An arginine lying near two loop aspartates gave a mixed charge to the site studied here on very short patch repair endonuclease, a DNA repair enzyme from Pseudomonadota.

Target sequence: MMDNLTSEQRSLNMSRIRGRDTKPELQLRKGLHALGYRFRLHVHNLPGRPDLVFPRYSAVIQVNGCFWHGHDCHLFKMPTSRHEFWAAKIAANKERDKRTNLALSNEGWRVLTVWECSLKGVKRQPLSEVLDCCGRFLRDDAVDAAVISSL

Starting nanobody: QVQLQESGGGLVQAGGSLRLSCAASGTIRRIRRAGWYRQAPGKERELVASINIIGYTNYADSVKGRFTISRDNAKNTVYLQMNSLKPEDTAVYYCAVRALISSSGGVTKLYWGQGTQVTVSS

A model of the two together, with the target as the first chain:
């Protein structure tokens, strides 16, 4: 039985997993920009390299894929095939998320996590509502951290 | 449980300089954001300059290029360097600080100083 993936196909599939090309991230970027918010991309010297960086608001927005980060929601199912591999991989990602969020907070950043399930799937919120929540978080610097997820 | 002490105000001739200081004491973990506001007699209090925890600054148009806000996190102190002062800069200057307090993780409160008079003579 042949391997299902060539080396080139495996590399392409891994690039698609990184989250850089996620539709939810693009929806947020375009929506927030249309609402007049300005942000920086590719700020590589921050812990975890957050998707959106808002220096004016001392805030970052991270857009997390629900499977990759093990989010407790309807979009996450622990795989039965190769269960030990995926359980270890997801557990490591969750531990890295904890360290990243702590490091951002220690540097003074306010952190909003937007879960994929808030923007896609049967329990998604309207995009306008998610954008409104993002805007409220940015403007209210009394709040250090928040989460947006599915209904 | 947090007190702000402003200093550095006074009387100065037009074209002169002053440096305001605002030292925060008490149960402060960090200054999340700080600013200087001013209020002239009969006018509303207006923002002059602000600086957030990562160093992003904002200035009123009337003071851009003449005033510089800065902070010393180790001393919990905020500064306003005021150069090229004009008679229209005459006001009571208030320090405002939104601070993370040490008794509540992530909770901030807004504190105001008592104000310091700046008078710029022509």
């Amino acid at each position: 039985m042949m391997d299902n993936l060539t080396s080139e196909q495996r590399s392409l599939n891994m690039s698609r997993i990184r989250g850089r090309d996620t539709k939810p991230e693009l929806q947020l970027r375009k929506g927030l920009h249309a609402l007049g918010y300005r942000f920086r991309l590719h700020v590589h010297n921050l812990p975890g390299r957050p998707d959106l960086v808002f220096p004016r608001y001392s805030a970052v927005i991270q857009v997390n894929g629900c499977f990759w980060h093990g989010h407790d929601c309807h979009l996450f199912k622990m795989p039965t095939s190769r269960h030990e591999f995926w359980a270890a991989k997801i557990a490591a990602n969750k531990e890295r998320d904890k360290r990243t969020n702590l490091a951002l907070s220690n540097e003074g950043w306010r952190v909003l996590t937007v879960w994929e399930c808030s923007l896609k799937g049967v329990k998604r919120q309207p995009l306008s509502e998610v954008l409104d929540c993002c805007g409220r978080f940015l403007r209210d610097d009394a709040v250090d951290a928040a989460v947006i997820s599915s209904l | 449980q947090v007190q702000l002490q402003e200093s550095g105000g006074g009387l100065v001739q037009a074209g002169g300089s002053l440096r305001l200081s605002c030292a925060a004491s008490g149960t402060i973990r960090r200054i999340r954001r700080a600013g200087w506001y001013r209020q002239a007699p009969g006018k509303e209090r207006e923002l002059v300059a602000s600086i957030n925890i990562i160093g992003y600054t904002n200035y009123a148009d009337s003071v851009k290029g003449r005033f510089t806000i800065s902070r010393d996190n180790a001393k919990n102190t905020v500064y306003l360097q005021m150069n090229s002062l004009k008679p229209e800069d005459t006001a009571v200057y208030y320090c405002a600080v939104r601070a993370l307090i040490s008794s509540s993780g992530g909770v901030t409160k807004l504190y105001w100083g008592q104000g310091t008079q700046v008078t710029v003579s022509s």

All structures and changes in binding were predicted by computer, and none was measured. Numbering is sequential along each chain and follows no antibody scheme.

In the starting design, the first incumbent, Arg32 of CDR1 lay against the target's like-charged Arg110, hydrogen-bonded to its Asp141 backbone and formed a salt bridge with its Asp144. Arg98 of CDR3 paired with target Asp141, while CDR2 met target Pro55, Arg56 and Trp109.

The first mutant, R32N, had far lower predicted affinity. It could not be placed reliably on the target. Asparagine is short and neutral, so the loss of arginine's reach and its salt bridge to target Asp144 was a likely cause.

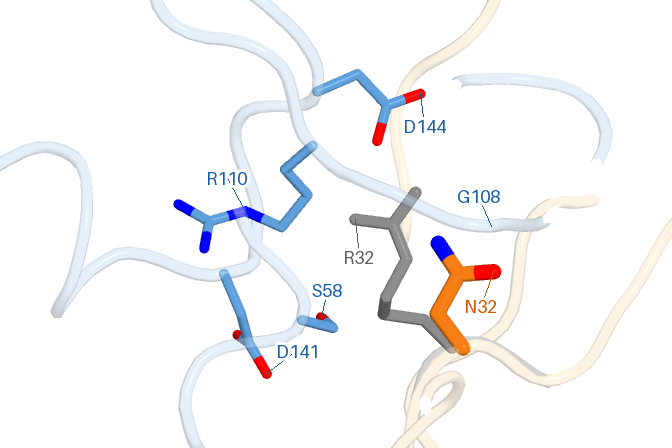
R32N on the earlier pose near target Arg110, Asp141 and Asp144, with the old side chain gray, the new one orange and target residues blue. The close-ups each come from a single predicted structure, whose polar contacts are dashed; the text counts only contacts that most of the models share.

I53V, in CDR2, raised predicted affinity and was carried forward. Isoleucine had only grazed target Ser58 and Gly108, whereas valine settled against Gly108. Glycine leaves the backbone exposed, and the smaller hydrophobic group may have fitted that surface better.

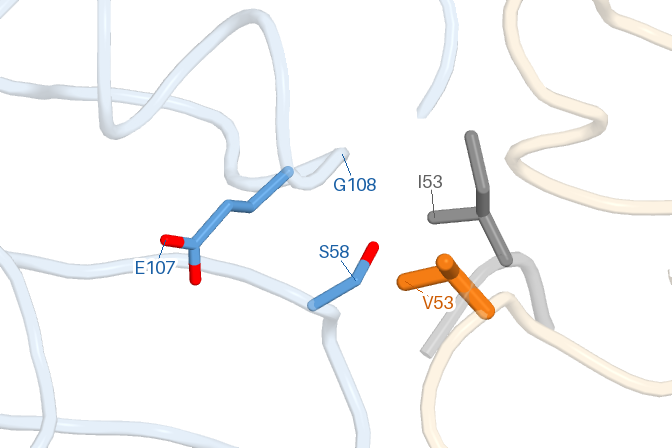
I53V beside target Ser58, Glu107 and Gly108.

With V53T, the nanobody was expected to be a far weaker binder, so valine stayed. Threonine still lay against target Gly108, but nearby contacts shifted: binder Arg32, for example, exchanged its hydrogen bond to the target backbone at Asp141 for one at Gly108. Since threonine resembles valine in shape, the cost may have come from partly burying a hydroxyl.

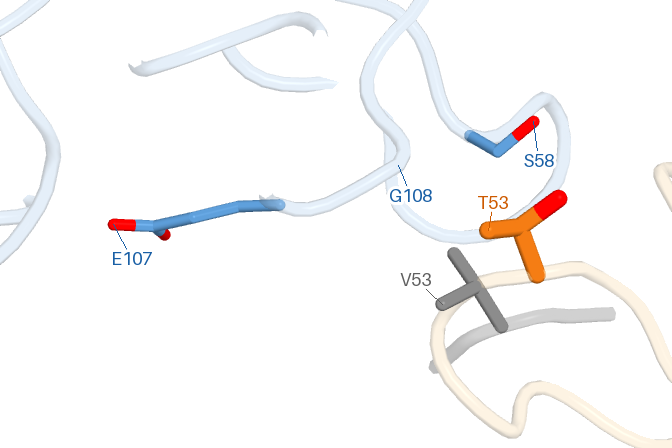
V53T beside target Ser58, Glu107 and Gly108.

Combining R29K, R32V, R33I and Y56H lowered predicted affinity. The nanobody adopted a different pose, losing the salt bridges from its Arg32 and Arg33 to target Asp144 and Asp141. Its new Val32 and Ile33 found hydrophobic partners in target Val147 and Leu151, His56 hydrogen-bonded to target Asp132, and Lys29 made no lasting contact. These interactions apparently did not repay the loss.

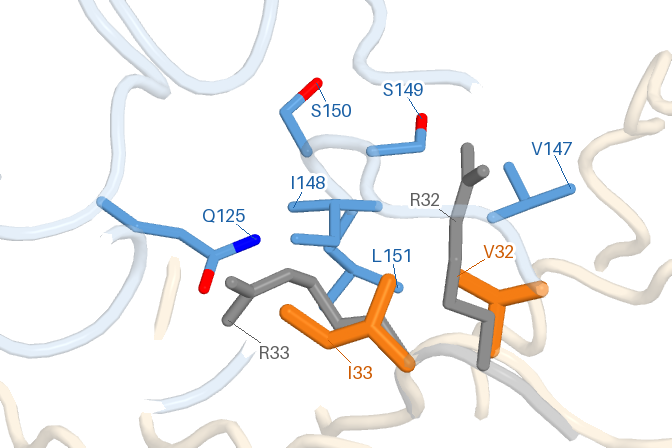
R32V and R33I near target Val147 and Leu151, with the old binder laid onto the new pose.

Predicted affinity was far lower for the mutant carrying R29H, R33P, I54L and Y56S. No dependable complex emerged. The original residues had engaged target Asn106, Asp141, Trp109, Pro55 and Arg56. Proline removed a charged partner for that aspartate and may have distorted CDR1, although no single mutation could be blamed.

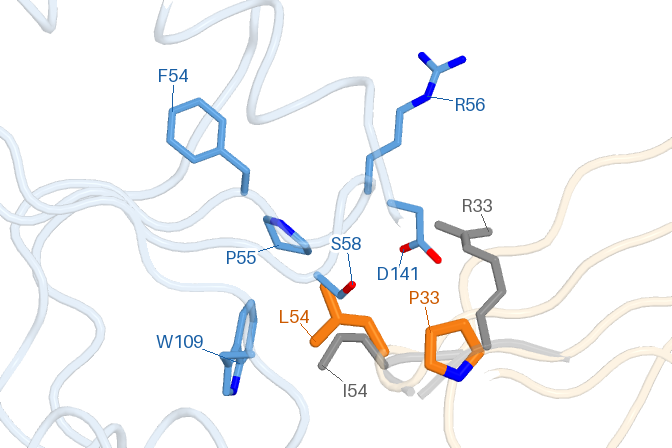
I54L and R33P on the earlier pose, near target Pro55, Trp109 and Asp141.

R29Y, R32I, Y56H and L100F together were expected to give a much weaker binder. Its position on the target was uncertain. Isoleucine could not preserve the salt bridge to target Asp144, but the other mutations also altered residues touching target Asn106, Pro55 and Arg56.

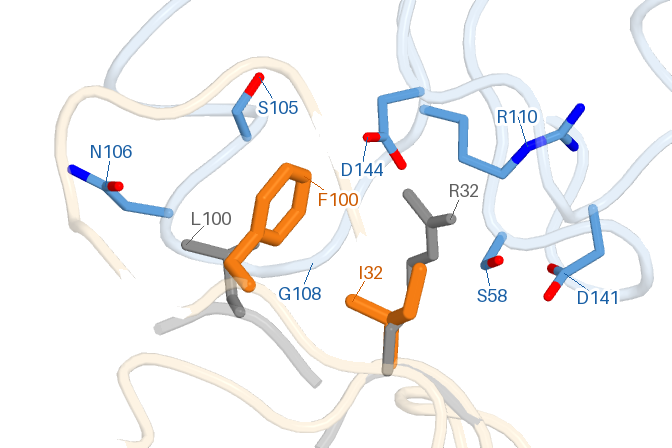
R32I and L100F on the earlier pose, near target Asn106, Arg110 and Asp144.

The set R32Q, R98L, S104F and G106I sharply lowered predicted affinity and left no trustworthy pose. Binder Ser104 and Gly106 had made little or no contact, so the likelier cause was the removal of two arginines that paired with target Asp141 and Asp144.

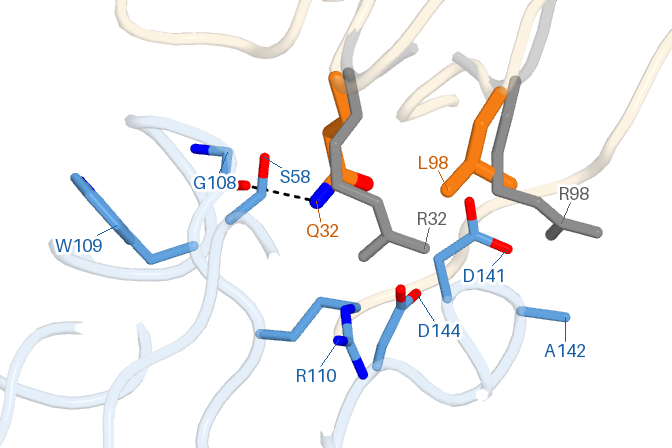
R32Q and R98L near target Arg110, Asp141 and Asp144.

L100V alone, in CDR3, gave lower predicted affinity and was not kept. Leucine had rested against target Asn106, while valine, probably too short in this setting, found no steady partner. Binder Arg30 also lost its contact with target Glu107.

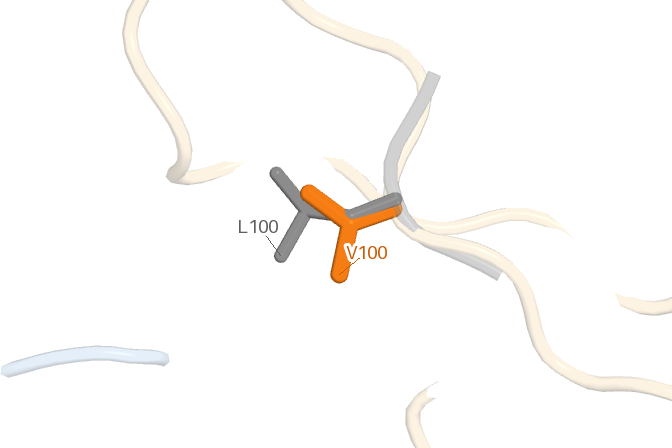
L100V, with the old binder laid onto the new pose and no target residue near enough to draw.

The mutant with R30V, I54A and V107L was expected to be a stronger binder and became the incumbent. Binder Val30 gave up arginine's hydrogen bond to the target's Asn106 backbone but lay against both its Glu107 and Gly108. Binder Ala54 touched target Pro55 as well as Trp109, and binder Leu107 met target Asp144 more fully. Smaller side chains at 30 and 54 may have let the loops seat more closely, though the three effects were not separated.

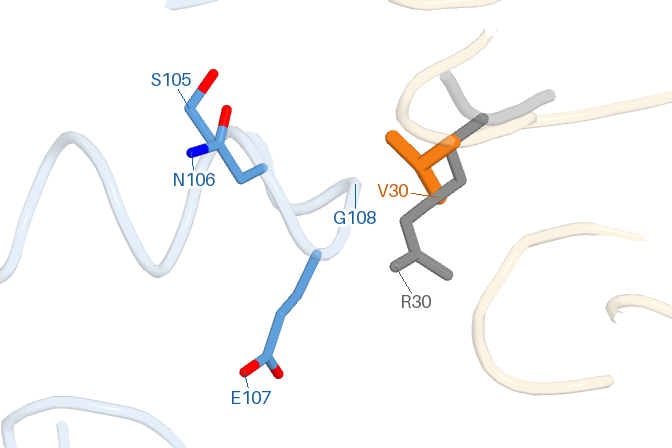
R30V near target Asn106, Glu107 and Gly108.

After R32K, predicted affinity was far lower. The mutant had no reliable placement, although its charge was unchanged. Arginine had lain against target Ser58 and Arg110 while bonding to the Gly108 backbone and Asp144. Its flat guanidinium group donates hydrogen bonds in several directions, an arrangement that lysine's compact amine probably could not reproduce.

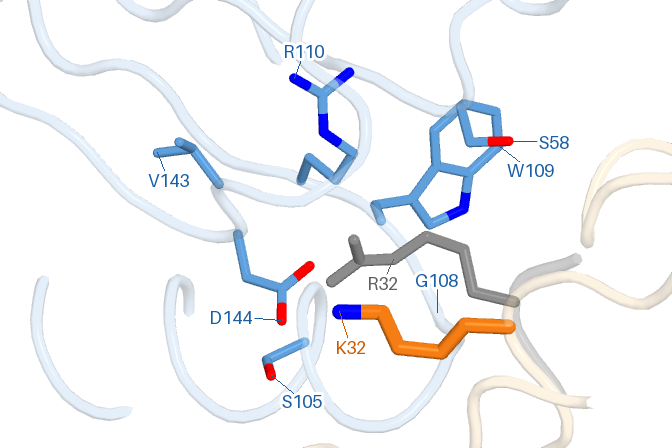
R32K near target Ser58, Gly108, Arg110 and Asp144.

G55D, L100V, S103G and T108S jointly gave higher predicted affinity, and all four were carried forward. The contacts did not explain the gain. Binder positions 55 and 103 had no steady partner, position 100 only brushed the target before and after, and binder Ser108 kept threonine's hydrogen bonds to target Asp144 with less packing. L100V, unfavorable alone in an earlier incumbent, was at least tolerated in this company.

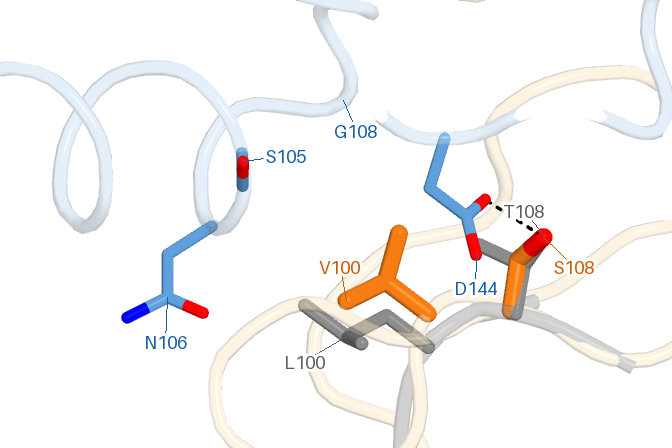
T108S and L100V near target Ser105, Asn106, Gly108 and Asp144.

L107I left predicted affinity essentially unchanged, and leucine was retained. Both isomers merely skimmed target Asp144, so their branching presumably mattered little.

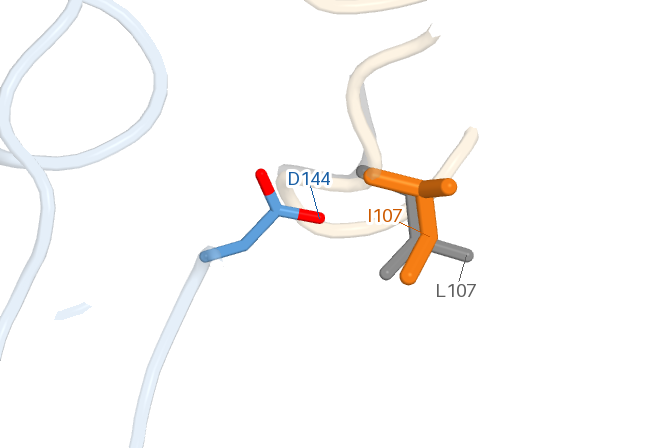
L107I beside target Asp144.

A mutant bearing R32Q, N52H, R98K and L107F was expected to bind far more weakly. Many contacts survived: binder Gln32 still touched target Gly108 and Arg110, binder His52 hydrogen-bonded to target Arg56 and Ser58, and binder Phe107 grazed target Asp144. However, position 32 lost its salt bridges to both aspartates, and binder Lys98 paired with target Asp144 in place of Asp141. The thinner charge network was a plausible cause.

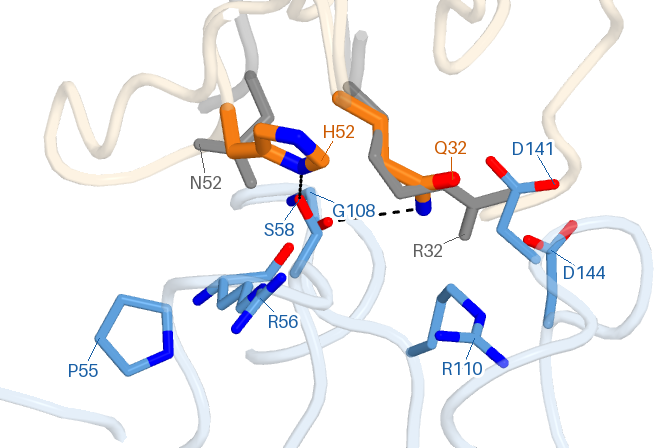
R32Q and N52H near target Arg56, Ser58, Gly108 and Arg110.

With R29L, V30A and R98S, predicted affinity fell below the incumbent's. Binder Leu29 and Ala30 kept the contacts with target Asn106 and Glu107, but Ser98 no longer reached target Asp141 or Ala142. The missing salt bridge was the most evident suspect, and added CDR2 contacts with target Ser58 and Trp109 apparently did not compensate.

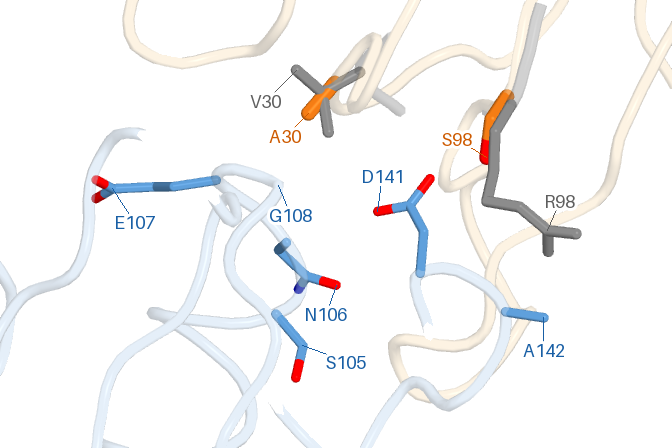
V30A and R98S near target Glu107, Asp141 and Ala142.

The combination of V30G, N52D, Y56M and L107Y was expected to be a far weaker binder, and no convincing complex was found. Binder Asn52 had hydrogen-bonded to the target backbone at Pro55 and Arg56, and aspartate lacks its side-chain donor. Lost packing of binder Val30 against target Glu107, or binder Tyr56 against target Arg56, could also have contributed.

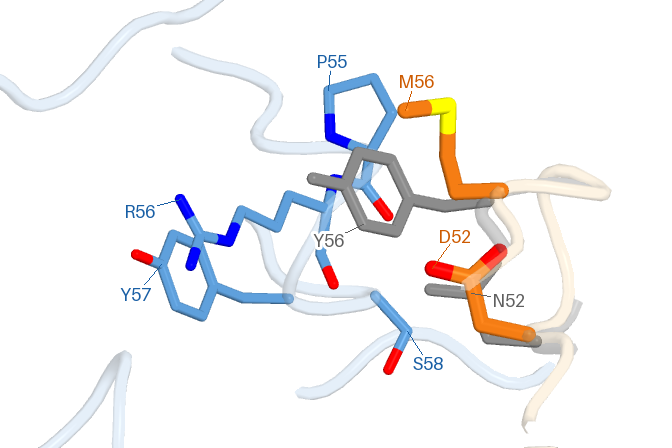
N52D and Y56M on the earlier pose, near target Pro55, Arg56 and Ser58.

The best design overall carried R30V, I53V, I54A, G55D, L100V, S103G, V107L and T108S. Its predicted affinity was far higher than that of the starting nanobody, and its interface was modelled with confidence.

Final sequence: QVQLQESGGGLVQAGGSLRLSCAASGTIRVIRRAGWYRQAPGKERELVASINVADYTNYADSVKGRFTISRDNAKNTVYLQMNSLKPEDTAVYYCAVRAVISGSGGLSKLYWGQGTQVTVSS

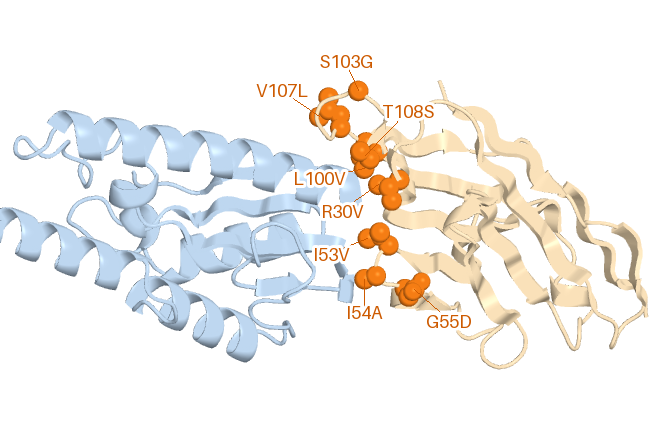
The whole final complex, with the target pale blue, the binder pale orange and side chains that differ from the start as orange spheres.

The predictions favored a binder that met target Asp141 and Asp144 with arginines. The case was clearest for binder Arg32, which bridged both despite lying beside target Arg110, and for which even lysine was no substitute. Binder Arg33 and Arg98 added salt bridges to target Asp141, although they were only ever changed alongside other residues. Serine or threonine at binder position 108 supplied hydrogen bonds to target Asp144.

Around these charges, the favored design used small nonpolar side chains: Val53 against target Gly108 and, on the evidence of a combined mutant, Val30 against target Glu107 and Ala54 against target Pro55 and Trp109. It also retained Asn52 to bond with the target backbone and Tyr56 to lie against target Arg56. The predictions argued against replacing binder Arg32, placing polar threonine at position 53, or making grouped mutations that stripped away the other salt bridges or these CDR2 contacts.